A nanobody against a Trichococcus DNA topoisomerase

The target was a DNA topoisomerase from Trichococcus, or possibly one domain of it. Its site spanned helices, strands and loops, and mixed aromatic and aliphatic surfaces with acidic side chains. All structures and binding effects described here were inferred by computation, and none was observed in an experiment.

Target sequence: MSDTFFQEKTREQVLEWLRVKYDKGFRYVVRDCVNDTWLVIYSMKPKRYMDDGCWGYRERDFDNIESMPAEIIRNSDMHEISWNNRSPTDLEKLLKIGVK

The starting binder, a 120-residue nanobody: QVQLVETGGGLVQAGGSLRLSCAASGNIYRIKVMGWFRQAPGKQRELVAAIYLGDPTEYADSVKGRFTISRDNTKGSVYLQMNSLKPEDTAVYYCAADKYARDLDDMDYWGRGTQVTVSS

Folding the sequences together gives this model.
Amino acid sequence: MSDTFFQEKTREQVLEWLRVKYDKGFRYVVRDCVNDTWLVIYSMKPKRYMDDGCWGYRERDFDNIESMPAEIIRNSDMHEISWNNRSPTDLEKLLKIGVK
Amino acid sequence: QVQLVETGGGLVQAGGSLRLSCAASGNIYRIKVMGWFRQAPGKQRELVAAIYLGDPTEYADSVKGRFTISRDNTKGSVYLQMNSLKPEDTAVYYCAADKYARDLDDMDYWGRGTQVTVSS
Repeated sequence: MSDTFFQEKTREQVLEWLRVKYDKGFRYVVRDCVNDTWLVIYSMKPKRYMDDGCWGYRERDFDNIESMPAEIIRNSDMHEISWNNRSPTDLEKLLKIGVK
Repeated sequence: QVQLVETGGGLVQAGGSLRLSCAASGNIYRIKVMGWFRQAPGKQRELVAAIYLGDPTEYADSVKGRFTISRDNTKGSVYLQMNSLKPEDTAVYYCAADKYARDLDDMDYWGRGTQVTVSS
């Protein structure tokens, strides 16, 4: 296993990674409640499952089984991406705001 | 609810190969890591291999270079290719999956296991 995958990523490293993933079609980033040491990215808008304490694709979206990409990255300190956000963080907005 | 079903176990001669399959069904859209664990009689269950969202992988030192974990995201299936098998690989092999990608000692879902026996 690459040591890099499990290493805590800085804000700058996360933003660089997100720009690459945006170009590949990812659009949303979230943080789960039960495990808040990762950020999770999705290509379609995820739902927040209060009973499980995690985000995920909707059950009906699973009918398009051919592509439901999701990825994770180790980061504990970008607190603006939080379980308490009612909506997933939109990458287009995040990356533009981070350029200012 | 997630159900995990292992197939592909059996008896094989030392030096041989087996391929294990794990079919996942149910609410699999929240799974962040899947993996294989094994337990030999009288021993603690141990991680064999894990695969995370985005396809990073993790292996026990004892199987590196011999075993390969892979995933078919479109089918929710995970595979373990086991080459150069040794009698020490004899164990019940379990598929496991977790919604949270926490410590791998605390996986949410487990299969019933499949026996792998390697004879000399």

Residues are numbered sequentially along each chain, without an antibody numbering scheme. At the start, the binder's CDR1 lay against target Y49, Y57 and F62, and its CDR2 covered target F5, F6 and the strand from A70 to I72. CDR3 reached target V34, N35, W38 and D52. Each variant was made from, and compared with, the best design up to that point, called the baseline. All substitutions were in the binder.

The first variant combined P56→I in CDR2 with K99→L and Y100→R in CDR3, and predicted affinity fell. Leucine still touched target D52 but could not form the lysine's salt bridge. Arginine kept the tyrosine's contacts with target V34 and N35 while losing those with C54 and the D52 backbone. The isoleucine's extra reach to target M1 apparently did not make up for these losses.

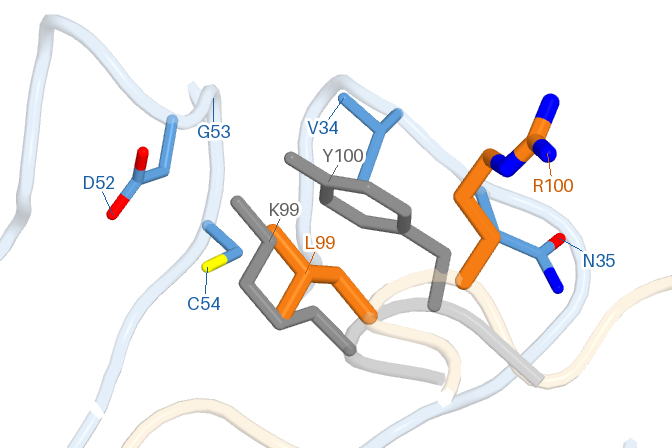
Y100→R and K99→L near target V34, N35, D52 and C54, with old side chains in gray, new ones in orange and target residues in blue. In every panel, a dashed line is a polar contact in that particular model; the discussion ignores those that don't recur across predictions.

With L53→Y, G54→F and K99→P, predicted affinity decreased sharply, and the binder could not be placed reliably. L53 had rested on the target strand from A70 to I72, with G54 close beside it, so two aromatic rings may have crowded that surface. Proline also removed the charge that had paired with target D52.

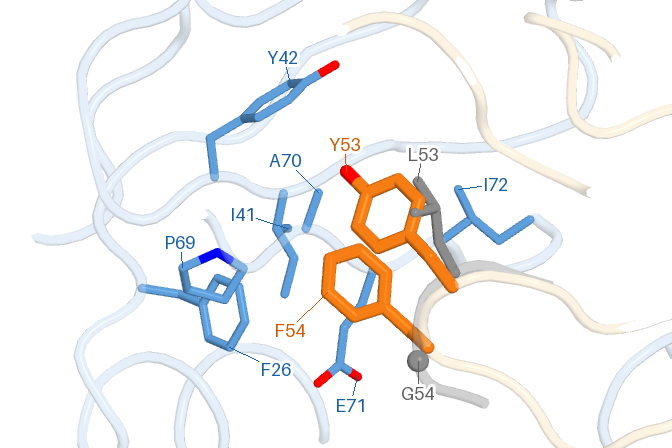
L53→Y and G54→F laid onto the baseline pose, near target Y42, A70, E71 and I72.

R30→K and K32→H in CDR1, together with L53→P, were predicted to be very harmful. K30 kept the salt bridge to target D52 but lost the arginine's contacts with Y49 and C54. Histidine, shorter than lysine and mostly uncharged, gave up the salt bridge to target D32. Proline left target A70 and E71 for F5, and the whole binder moved, with its Y29 coming away from target F62.

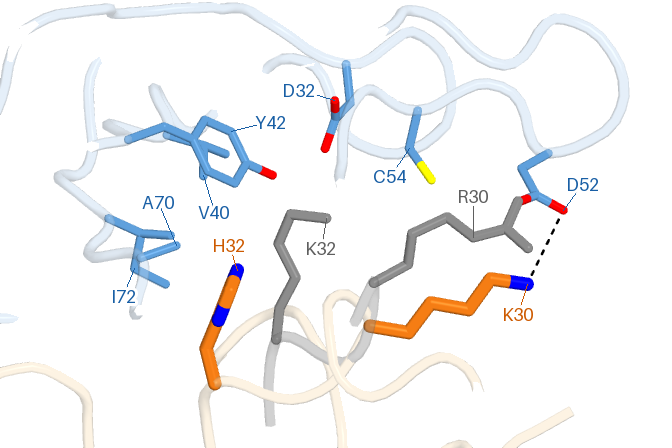
K32→H and R30→K near target D32, V40, D52 and C54.

Next came N27→D, I28→Y and K99→Y, and computed binding went down steeply. No dependable model of the complex emerged, so the reasons could only be guessed. The aspartate introduced a negative charge near target E59, one tyrosine replaced a compact contact with target F62, and the other removed the positive partner of target D52.

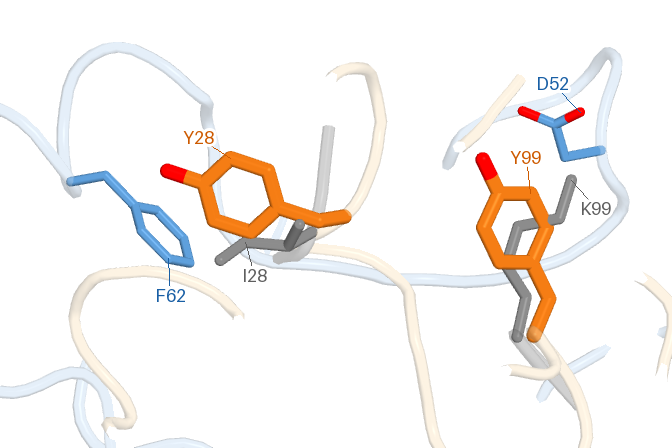
K99→Y and I28→Y near target D52 and F62.

A variant carrying Y29→N, Y52→L and K99→R was expected to be a much weaker binder. Its position on the target was also uncertain. Binder Y29 had lain against target Y49, Y57, E59 and F62, and binder Y52 against F5, F6 and I72. Shrinking both rings plausibly cost nonpolar contact in two separate patches.

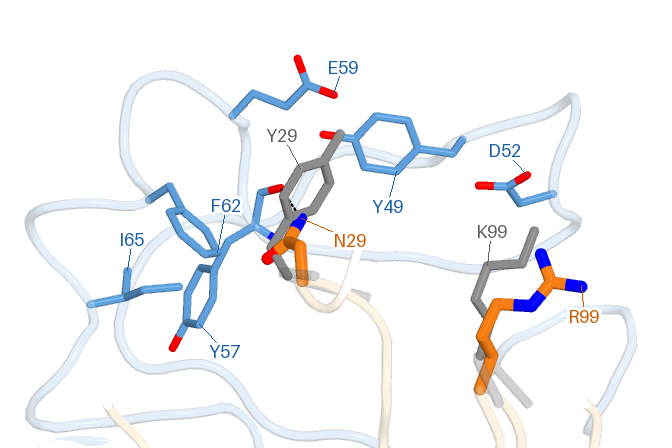
Y29→N and K99→R near target Y49, D52, Y57 and F62.

Predicted affinity decreased with T57→F, K99→R and Y100→F. The binder settled differently, and its new F57 met target F5. R99 only grazed target D52, despite keeping a positive charge. F100 touched that aspartate but lacked the tyrosine's hydrogen bonds to the target and its contacts with V34 and C54, suggesting a looser hold by CDR3.

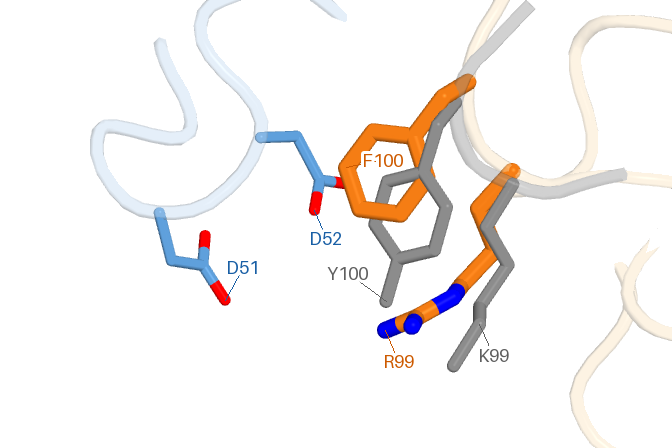
Y100→F and K99→R near target D51 and D52, with the baseline binder laid onto the new pose.

When T57→A in CDR2 was paired with D105→N in CDR3, predicted affinity rose. The threonine had only brushed target M1, and neither new residue made a lasting contact, so the contacts did not explain the gain. Removing a negative charge might have suited this acidic site, but the two substitutions were not tested separately. This variant became the baseline.

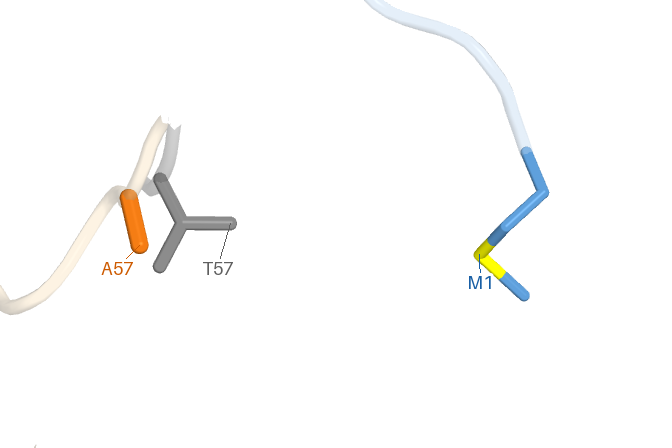
T57→A near target M1.

R30→M, P56→Y and A101→L, one in each CDR, were together predicted to be helpful. Methionine stayed against target D52, though without the arginine's salt bridge or its contacts with Y49 and C54. Y56 touched both F5 and F6 of the target, where proline had touched only F5, and L101 extended to target W38 and I72. Better coverage of these hydrophobic residues probably outweighed the lost ion pair and a few contacts lost elsewhere. All three substitutions were carried forward.

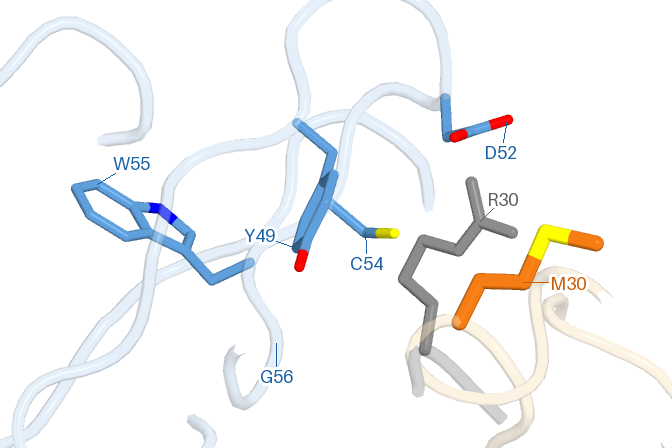
R30→M near target Y49, D52 and C54.

On that baseline, I28→L, Y52→N and Y100→N made predicted affinity fall a long way. L28 gained a contact with target F62, and N100 a backbone hydrogen bond to target N35. However, the small, polar N52 reached target F5 and I72 but no longer F6. The binder also slid, taking its L53 off target A70 and I72 and its Y56 off F6, so a weakened CDR2 face seemed the likeliest cause.

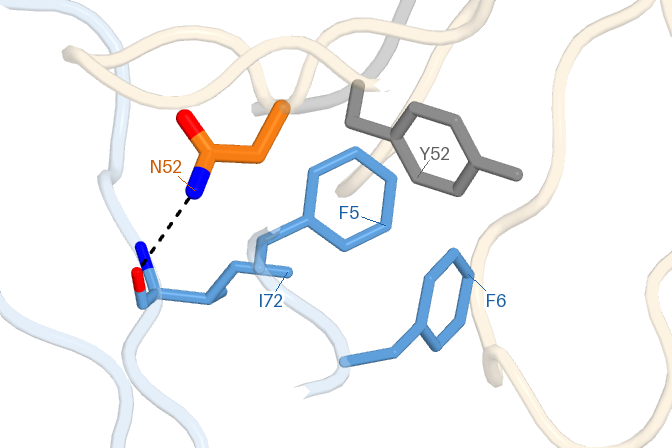
Y52→N near target F5, F6 and I72.

For Y29→W, L53→H and L101→Q, computed binding went far down, and the model gave no trustworthy arrangement of the two proteins. Both leucines had touched target I72, with L53 also on A70 and L101 on W38, and polar replacements would be expected to suit those surfaces poorly. Tryptophan also added bulk where the tyrosine had met target Y49, C54 and D52.

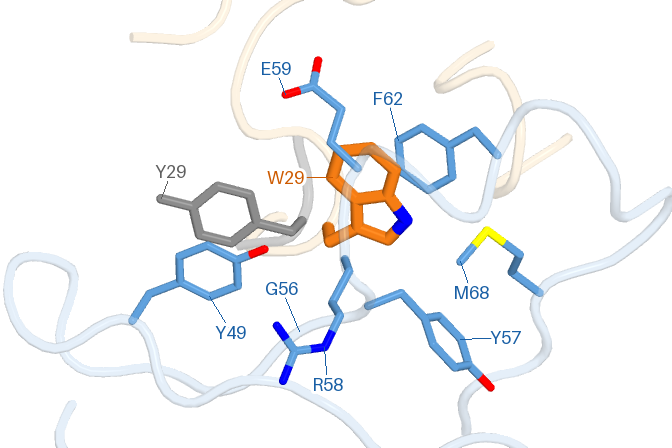
Y29→W laid onto the baseline pose, near target Y49, Y57, E59 and F62.

Predicted affinity increased with D55→G, A57→T and Y100→R. Neither CDR2 position held a steady contact before or after, although glycine removed another negative charge and allowed more backbone freedom. R100 kept the contact with target V34 and added a backbone hydrogen bond to N35. The binder repositioned, so that its Y29 formed a main-chain hydrogen bond with target Y57 and its K32 regained target V40. Since Y100→R had also appeared in the first variant, its effect seemed to depend on the accompanying residues. This became the baseline, with threonine restored at binder position 57.

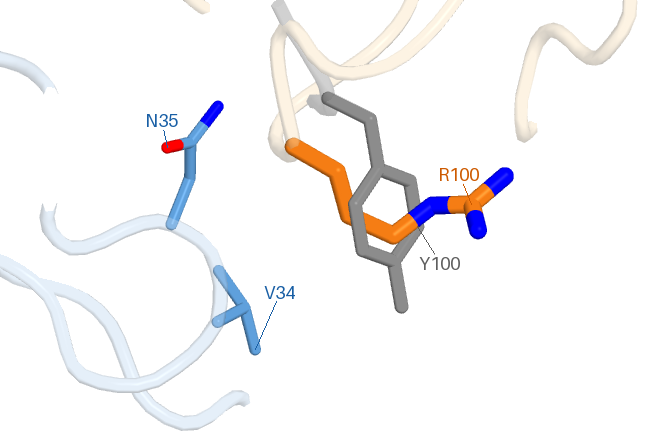
Y100→R near target V34 and N35.

The combination of Y29→L, L53→F and E58→D was predicted to be strongly harmful. L29 retained target Y57 and F62 but lost Y49, E59 and the main-chain hydrogen bond. F53, although larger than leucine, only skimmed the target strand from A70 to I72, which suggested that shape mattered there as well as hydrophobicity. Binder position 58 had made only glancing contacts and now made none.

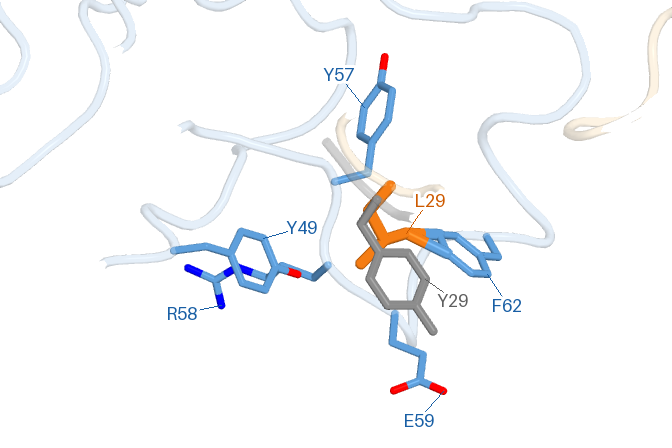
Y29→L near target Y49, Y57, E59 and F62.

I28→Y, Y52→F and L53→I gave what was expected to be a far weaker binder. Locally, little changed: Y28 still met target F62, F52 kept F5 and F6 while losing I72, and I53 lay along the target strand. The unaltered binder Y29, however, lost target Y49 and Y57, including its hydrogen bond. The larger neighbor at position 28 may have displaced it.

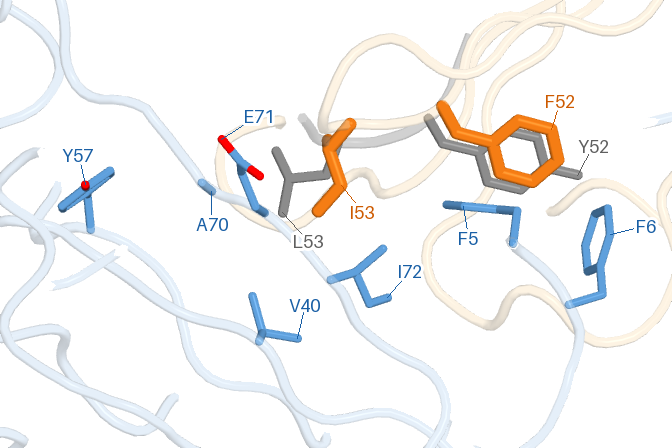
L53→I and Y52→F near target F5, F6, A70 and I72.

Pairing Y29→W with K99→R lowered predicted affinity. Tryptophan kept target Y57, E59 and F62 but lost Y49 and the main-chain bond to Y57. Arginine still touched target C54, but exchanged the salt bridge to D52 for a hydrogen bond to that residue's backbone. Either conservative substitution could have accounted for the decline.

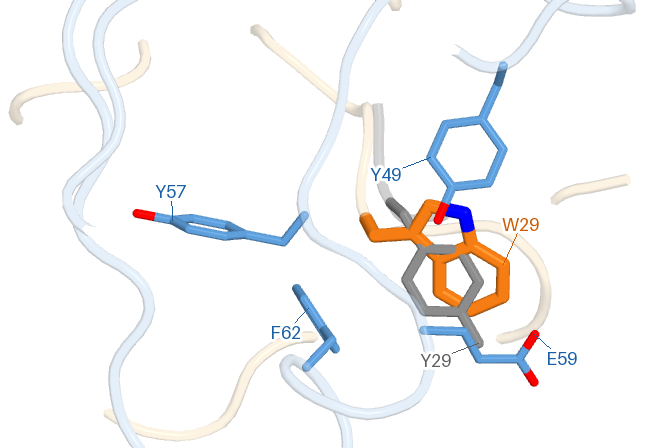
Y29→W near target Y49, Y57, E59 and F62.

Y29→W was then combined with L101→F, and predicted affinity fell heavily. This time tryptophan preserved all of the tyrosine's contacts and added a hydrogen bond to target Y49. F101 spread over target N35, W38, V40 and I72, but both it and binder R100 lost their backbone hydrogen bonds to N35, and binder K32 lost target V40. The ring may have pushed CDR3 out of position, despite touching more residues.

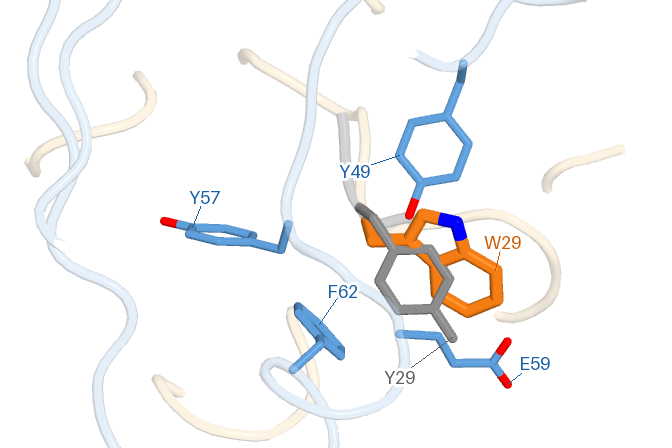
Y29→W beside target Y49, Y57, E59 and F62.

Computed binding went down with Y52→L, Y56→P and Y59→S, all in CDR2. L52 and P56 each kept target F5 but let go of F6, and proline could not replace the tyrosine's hydrogen bond to the backbone of target S2. Binder Y59 had hardly met the target. Although binder L101 picked up F6, two aromatic rings appeared to serve that patch better.

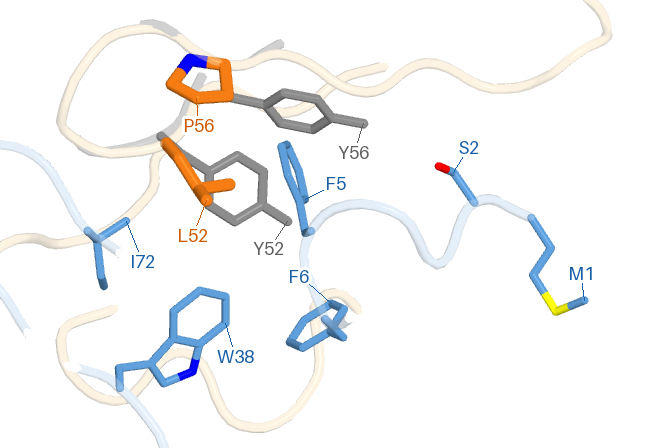
Y52→L and Y56→P near target S2, F5, F6 and I72.

K32→R with Y56→F left predicted affinity essentially unchanged. Arginine reproduced the lysine's salt bridge to target D32, its contact with V40 and its hydrogen bond to the W55 backbone. Phenylalanine still covered target F5 and F6 but lacked the bond to S2, hinting that the ring mattered more than the hydroxyl. The baseline was retained.

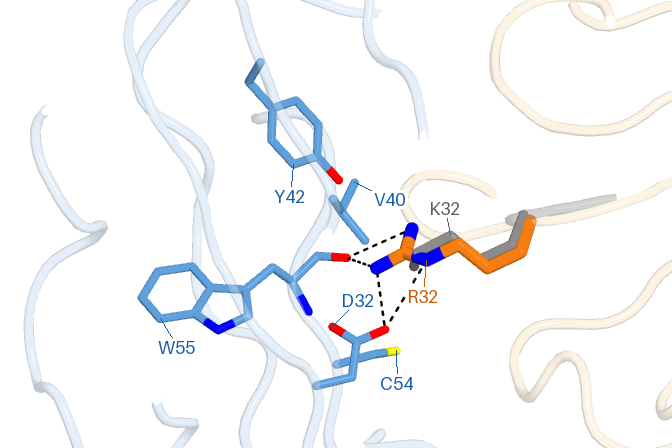
K32→R near target D32, V40 and W55.

After Y56→W and R102→Y, predicted affinity decreased greatly. Tryptophan touched target F5 but lost F6 and S2, while Y102 gave up the arginine's hydrogen bond to the backbone of target V34. The disturbance reached CDR1, where binder Y29 and K32 lost their hydrogen bonds to the backbones of target Y57 and W55.

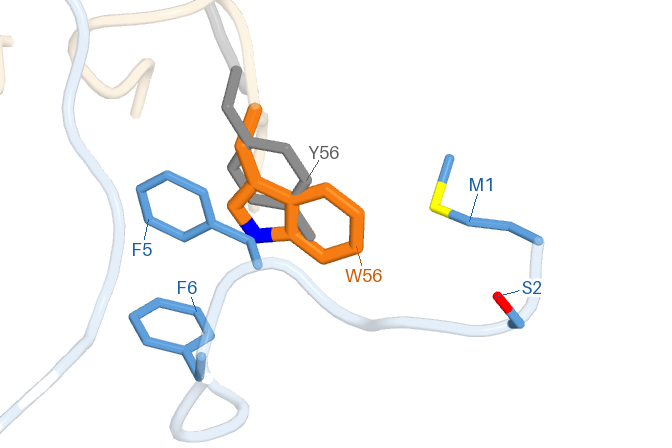
Y56→W near target S2, F5 and F6.

Y56→F, E58→D and R102→W were jointly predicted to be very harmful. F56 stayed on target F5 and F6, and D58 remained peripheral. W102 leaned against target V34 without the arginine's hydrogen bond, and binder I28 and Y29 both left target F62. Because Y56→F had been tolerated alongside K32→R, suspicion fell on the other two substitutions, particularly the loss of arginine.

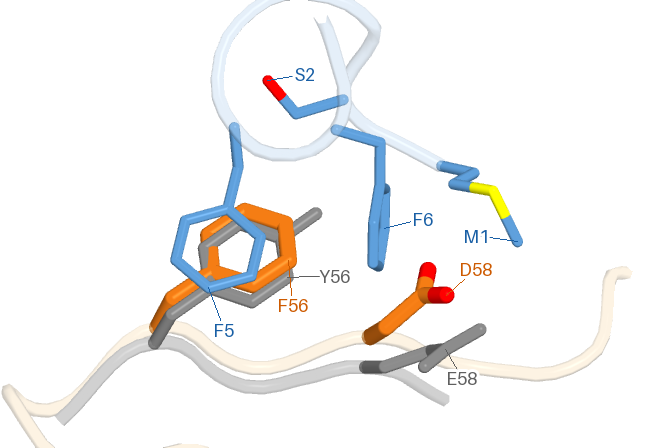
Y56→F and E58→D near target S2, F5 and F6.

The best design overall was the baseline established by D55→G, A57→T and Y100→R. It differed from the start by R30→M, D55→G, P56→Y, Y100→R, A101→L and D105→N. Its interface was modelled with confidence, and it was expected to be a much stronger binder than the starting nanobody.

Final sequence: QVQLVETGGGLVQAGGSLRLSCAASGNIYMIKVMGWFRQAPGKQRELVAAIYLGGYTEYADSVKGRFTISRDNTKGSVYLQMNSLKPEDTAVYYCAADKRLRDLNDMDYWGRGTQVTVSS

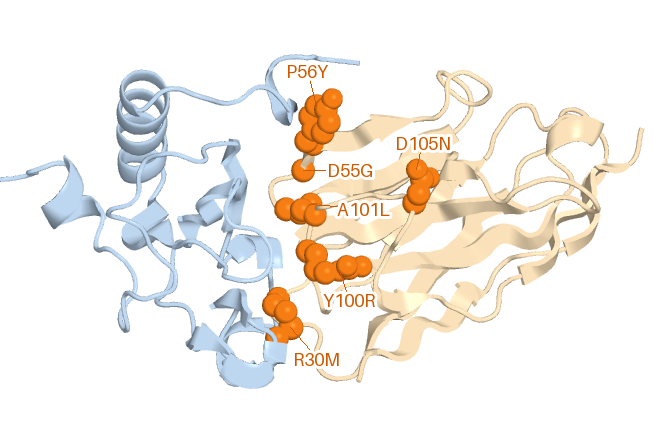
The whole final complex, with the target in pale blue, the binder in pale orange and the side chains that differ from the start as orange spheres.

Because substitutions always came in groups, the preference at any one position remained an inference. On the hydrophobic surfaces, the predictions favored close fit over sheer size. In the binder, that meant tyrosine at 29 against target Y49, Y57 and F62, with a compact isoleucine beside it at 28. It also meant tyrosine at 52 and tyrosine or phenylalanine at 56 over target F5 and F6, leucine at 53 on target A70 and I72, and leucine at 101 against target W38 and I72.

For the polar contacts, the predictions favored lysine or arginine at binder position 32 for target D32, and lysine at 99 for target D52, while an uncharged methionine could serve at 30. Arginines at 100 and 102 accompanied a CDR3 that hydrogen-bonded to target V34 and N35, and two of the three gains involved removing a binder aspartate. The changes to avoid, on these predictions, were replacing binder Y29, Y52, L53 or K99, even with similar residues, putting a polar side chain at 101, and introducing bulky rings at 28, 54, 101 or 102.